# Designing a nanobody against a RelE/StbE family toxin

How does a binder grip a hydrophobic patch that lies beside a row of charges? That was the problem posed by this site on a RelE/StbE family mRNA interferase toxin from a Roseateles type II toxin-antitoxin system. A helix rich in acidic residues, with an arginine and a lysine among them, ran next to nonpolar side chains from a loop and a strand.

The target sequence was: MAIRWTRGALRNLQDLLAYIAADNPGRAVTFARELKDKIECLDEFPGLGHAGRMPGTRELVLHANYRVIYRTHAGTVQVLRIQHNAMRPR

The starting nanobody was: QVQLQESGGGLVQAGGSLRLTCALSERPGSNDLLGWFRQPPGKEREFVASLWNGDGITHYTDSVKGRFTISRDNAENTLYLQMNSLKTEDTAVYYCAARLRDRDNPDVFRAYWGQGTQVTVSS

Modelled complex:
């Protein structure tokens, strides 16, 4: 199944890179790659996540503090957002 | 060539336990995904449990939460599925699966599947 990154998801990845790079530039690059690599597992395993809060979406925990929000549409996995858990929880 | 081999299936009474084992021919790296899937009689293969090798984060399908535990032994290159409080609905062929970074092309990941092991839960 093909994977498409939305502009929002790409921005999320760039923002987390910038956030981490403020303290550790080397880790920012390697961590962003780790998240991208994990999200790309959805090409073979699109059902791996759980039902998201928004109808029609799914969520997959990538790391202790990060999750991806995605959906399947017309044989494509659309990566919608990468979200940091620090903005939570209720 | 990467090979996955399941073992530990069999016939067990409802309420019983089994431990499935998957031997991997290569050591998984960080960002590699390990998992268990199952195919019930007359149904499509479905997700059961997964584990991110690097940080150990696990996921479970809802019907097995609290009853099944995925774990791994790095020293033996072995993935486990501990299945407790088994139900007749758990009857299926269980498959080990892995998504591993390719050694020759590290920008690529490849999916590998075992041959499956039968689990039959009798009432």

All structures and outcomes here were computed, and none was confirmed by experiment. Numbering runs sequentially along each chain, not by an antibody scheme, and residues belong to the nanobody unless assigned to the target. Each mutant was made from the current lead and compared with it, beginning with the starting nanobody.

1. The first mutant combined I57→Y in CDR2 with F109→W in CDR3. I57 had rested against target V61 and H63, and F109 against target D37. The pair was predicted to bind more weakly and was set aside. Y57 kept only target V61, while W109 still met target D37. The lost histidine contact may have mattered, but the two replacements could not be judged separately.

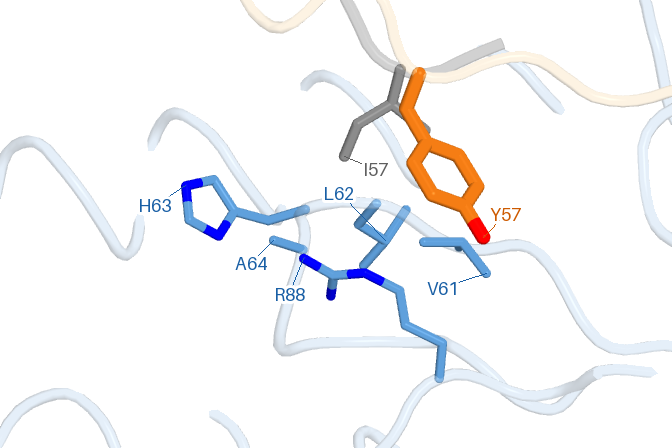
I57→Y beside target V61, L62, H63, A64 and R88, with the old side chain gray, the new one orange and target residues blue. These views use one predicted model apiece and draw its polar contacts as dashes; some don't hold up in repeat predictions, and the text doesn't count them.

2. In CDR1, L33→F enlarged a residue nestled against target C41, F45 and L48. Predicted affinity stayed about level, so the current lead stood. The ring touched the same three residues, while W52 and R99 lost their hydrogen bonds to the target backbone. Leucine apparently covered this patch well enough already.

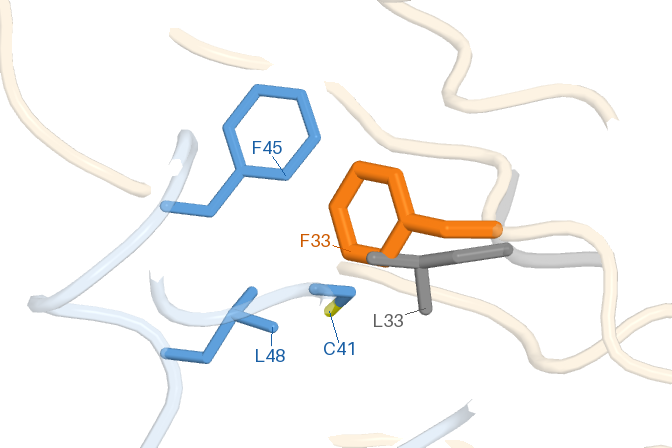
L33→F with target C41, F45 and L48.

3. W52→M replaced a CDR2 tryptophan that lay against target K38 and C41 and hydrogen-bonded to the backbone of target V61. This was expected to reduce affinity sharply, and it was dropped. Methionine retained only target K38. Elsewhere, R99 lost its backbone hydrogen bond, and N31 shifted from target E34 to target D37. A flexible chain was probably a poor substitute for a broad, flat ring.

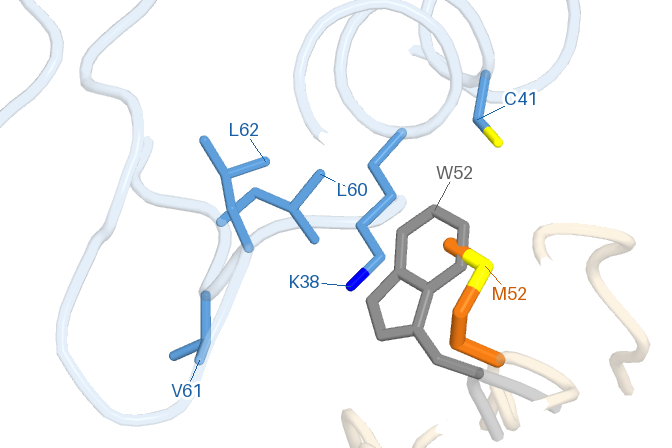
W52→M with target K38, C41, L60, V61 and L62.

4. I57→E put a charge where isoleucine had touched target V61 and H63. The replacement was expected to hurt and was not kept. Glutamate only grazed target H63 and A64, W52 lost its backbone hydrogen bond, and H59 came away from target L60. A carboxylate likely suited this partly nonpolar surface poorly.

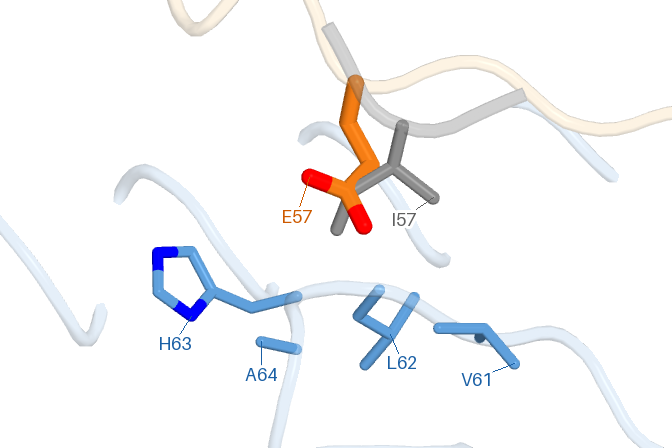
I57→E with target V61, L62, H63 and A64.

5. Nearby in CDR2, H59→L removed a histidine that contacted target L60 and V61 and hydrogen-bonded to the latter's backbone. Little change in affinity was predicted, and histidine stayed. Leucine merely brushed target L48, L60 and V61, and both W52 and I57 lost their links to that valine. The contacts did not explain why these losses cost so little.

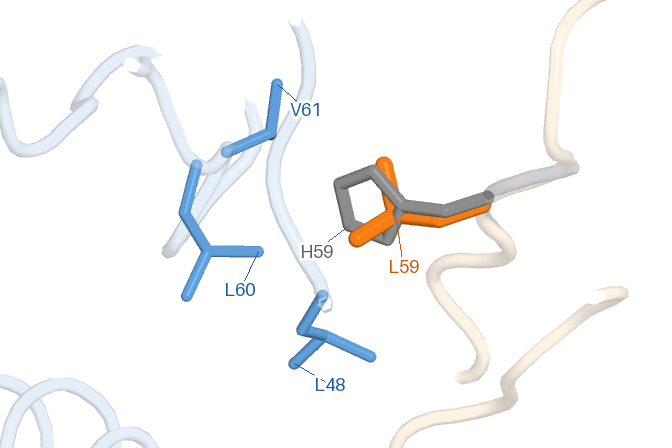
H59→L with target L48, L60 and V61.

6. Two CDR3 arginines changed together in R99→Q and R101→K. R99 had leaned on target C41 and F45 and hydrogen-bonded to the backbone of target D37, whose side chain formed a salt bridge with R101. The mutant was predicted to bind far more weakly and was discarded. It could not be placed reliably on the target, so its contacts were unknown. At least one arginine presumably supplied something that its shorter substitute could not.

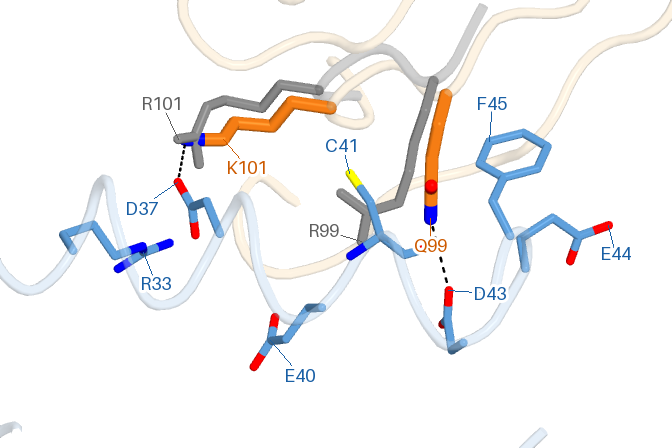
R99→Q and R101→K with target residues including D37, C41 and F45.

7. A111→V added two methyl groups to a CDR3 residue that touched target E44. This was expected to enhance affinity, and the mutant became the current lead. Valine held on to target E44 and also reached target F45, which L33, F37 and W113 already contacted. It probably filled a small gap beside that ring.

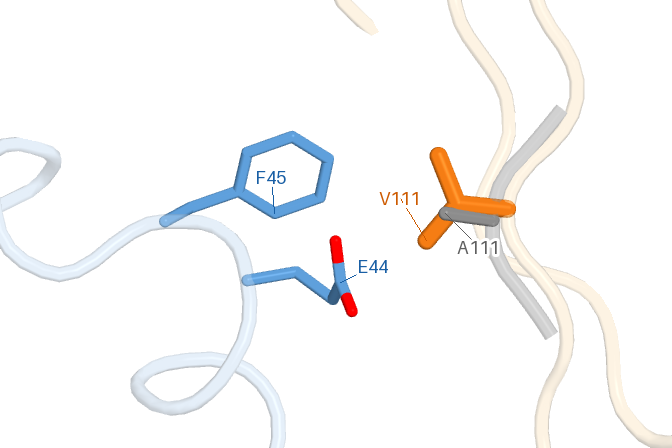
A111→V with target E44 and F45.

8. Next came D55→F in CDR2 with R101→A in CDR3. The old residues had formed salt bridges to target K38 and D37, respectively. Much weaker binding was predicted, and neither replacement was retained. F55 settled against target H63, while A101 found no lasting partner. One new ring contact apparently could not repay two lost charge pairs, though the share of each was unresolved.

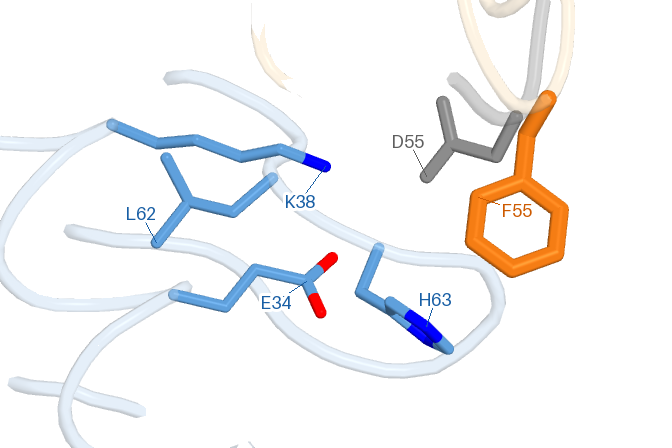
D55→F with target E34, K38, L62 and H63.

9. G29→F placed a ring at a CDR1 position with no stable contact to the target. It was expected to reduce affinity, so glycine remained. Phenylalanine made no stable contact either, leaving the result unexplained at the interface. Perhaps the loop relied on glycine's backbone freedom.

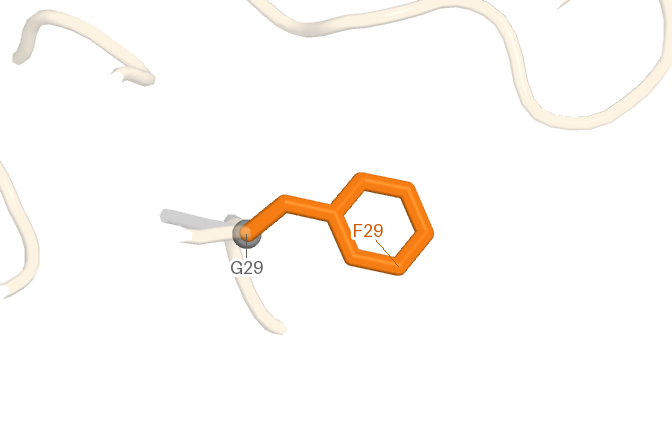
G29→F, with no target residue close enough to draw.

10. W52→F returned to the tryptophan that touched target K38 and C41 and bonded to the backbone of target V61. This mutant was predicted to bind more tightly and took over as the current lead. Phenylalanine gave up the hydrogen bond but kept both other contacts, and N31 gained contact with target D37. Set beside the methionine result, this suggested that an aromatic ring mattered more here than the hydrogen bond.

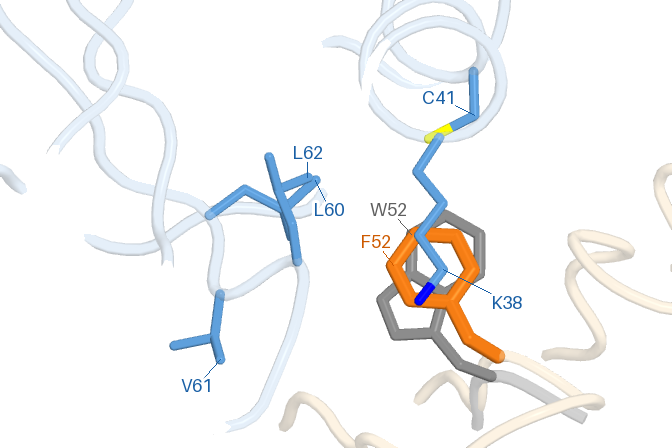
W52→F with target K38, C41, L60, V61 and L62.

11. N31→G in CDR1 was paired with I57→Y. N31 had touched target E34 and D37, hydrogen-bonding to the aspartate, and I57 had touched target V61 and H63. Together they were expected to hurt badly, and both were dropped. Glycine only skimmed target K38, whereas tyrosine kept both old partners and added target A64, with a hydrogen bond to its backbone. Losing the asparagine's hold on the helix was a plausible cause, but tyrosine had also appeared in the first mutant and could not be cleared.

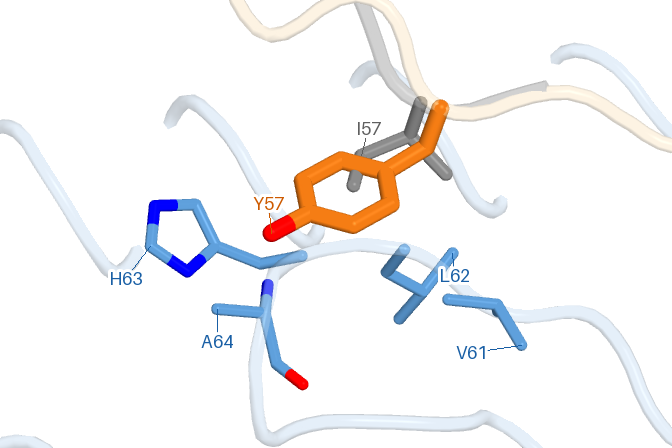
I57→Y with target V61, L62, H63 and A64.

12. H59→V replaced the histidine that now rested on target L60 and bonded to the backbone of target V61. Predicted affinity fell steeply, and the current lead was unchanged. Valine kept only target L60. Leucine had lost the same bond at little cost in an earlier lead, so valine's short, branched shape, or the changed background, may have made the difference.

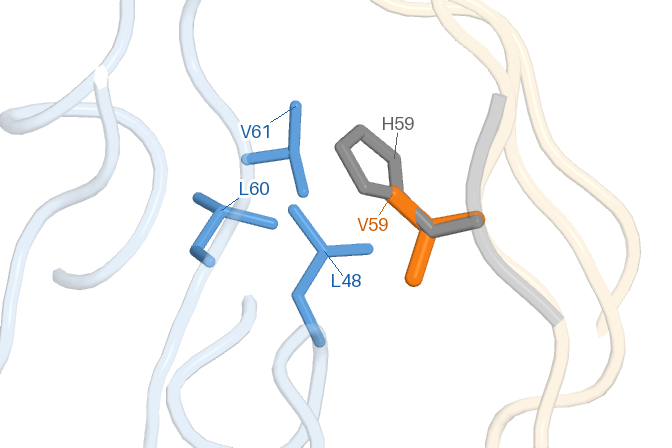
H59→V with target L48, L60 and V61.

13. Back in CDR3, R99→I came with F109→H. R99 had contacted target C41, F45 and the backbone of target D37, and F109 had lain against that same aspartate. The pair was expected to make little difference and was not adopted. I99 touched target C41, E44 and F45, while H109 met target E40 and hydrogen-bonded to target D43. R101 gained a salt bridge to target E40 but came near the like charge of target R33, and F52 lost target C41. Gains and losses seemingly cancelled.

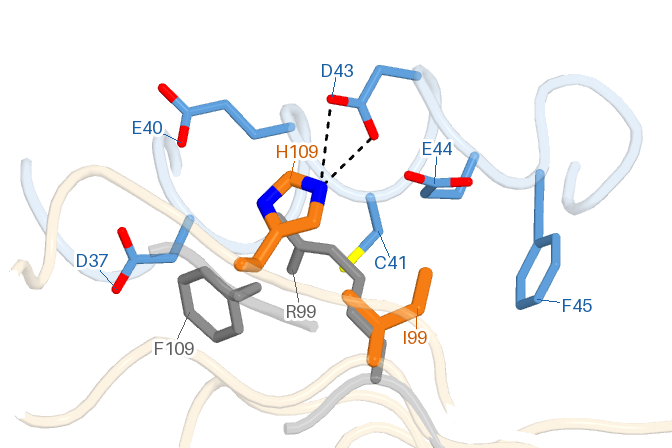
R99→I and F109→H with target D37, E40, C41, D43, E44 and F45.

14. R110→T removed a CDR3 charge that had no persistent partner on the target. Binding was predicted to be about the same, and the current lead stayed. Threonine also stood clear of the target, which probably explained the indifference.

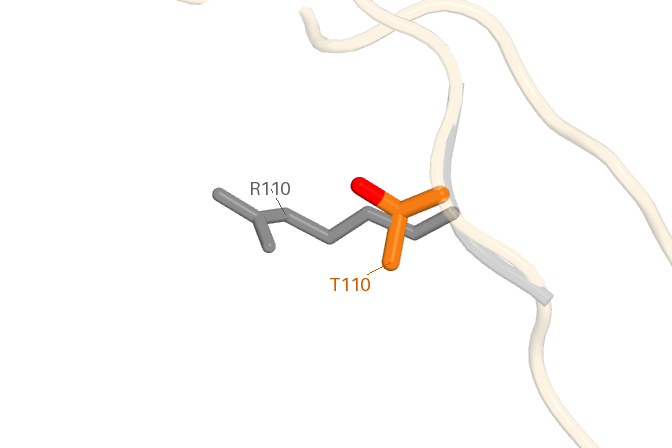
R110→T, with no target residue close enough to draw.

15. R110→T then reappeared alongside N53→W in CDR2. Neither old residue had steadily engaged the target. The combination was expected to help, and both replacements entered the current lead. Neither new residue made a steady contact, so the interface offered no explanation. Because T110 alone had been neutral, the gain pointed to W53, alone or together with T110, perhaps through an effect on loop shape.

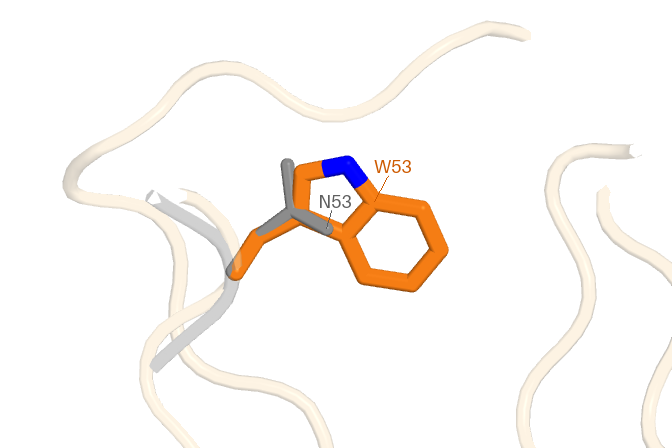
N53→W, with no target residue close enough to draw.

16. R101→E reversed the charge paired with target D37, while V111→I enlarged the residue touching target E44 and F45. The mutant was predicted to bind more weakly and was left behind. E101 formed a salt bridge with target R33, but both it and D107 sat close to the negative target D37. Isoleucine kept valine's partners. Repulsion seemed the likelier cause, although the extra bulk was not tested alone.

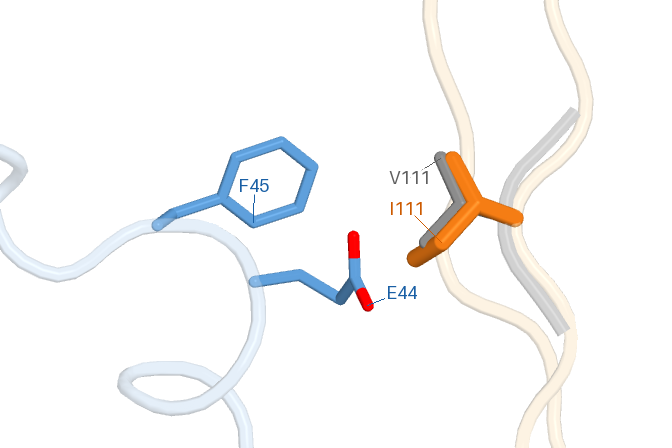
V111→I with target E44 and F45.

17. V111→F put a ring where valine met target E44 and F45. A reduction in affinity was expected, so valine was kept. Phenylalanine reached the same two residues, but L33 lost target L48 and W113 lost target F45. The larger side chain probably crowded its neighbours off the patch.

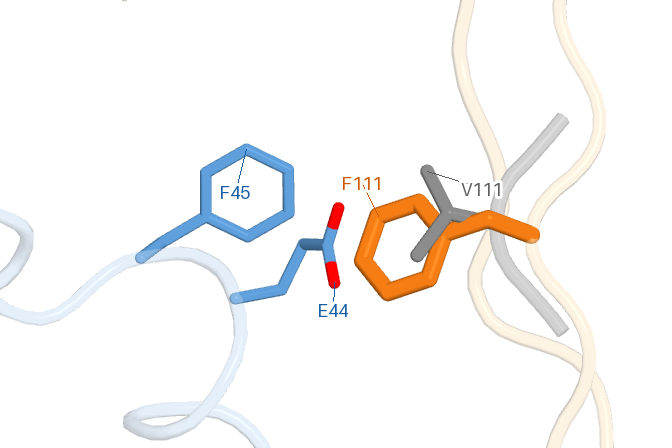
V111→F with target E44 and F45.

The best design overall was mutant 15, which carried W52→F, N53→W, R110→T and A111→V. It was predicted to bind far more tightly than the starting nanobody, and its interface was modelled with confidence.

Its sequence was: QVQLQESGGGLVQAGGSLRLTCALSERPGSNDLLGWFRQPPGKEREFVASLFWGDGITHYTDSVKGRFTISRDNAENTLYLQMNSLKTEDTAVYYCAARLRDRDNPDVFTVYWGQGTQVTVSS

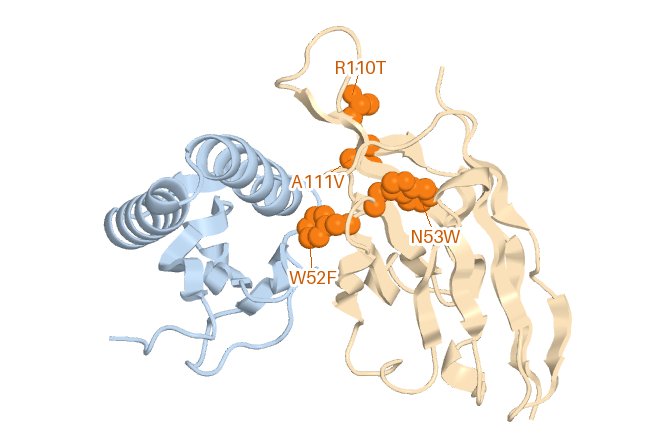
The final complex, with the target pale blue, the nanobody pale orange and the side chains that differ from the start as orange spheres.

So what did this target want from a binder? The predictions favored a closely fitted nonpolar surface over target C41, F45 and L48, built from L33, framework residues F37, F47 and W113, and a modest valine at 111. They favored an aromatic ring at 52 against target K38 and C41, with phenylalanine the best tried, and retained I57 and H59 along the target strand. W53 with T110 was also preferred, for reasons the contacts did not reveal.

Along the charged helix, the favored designs kept N31 and R101 facing target D37, and D55 facing target K38, although that evidence came only from paired replacements. Positions 99 and 109 tolerated a joint change to isoleucine and histidine. The predictions argued against methionine at 52, glutamate at 57, valine at 59 and phenylalanine at 29 or 111, and less certainly against tyrosine at 57 or added negative charge beside target D37.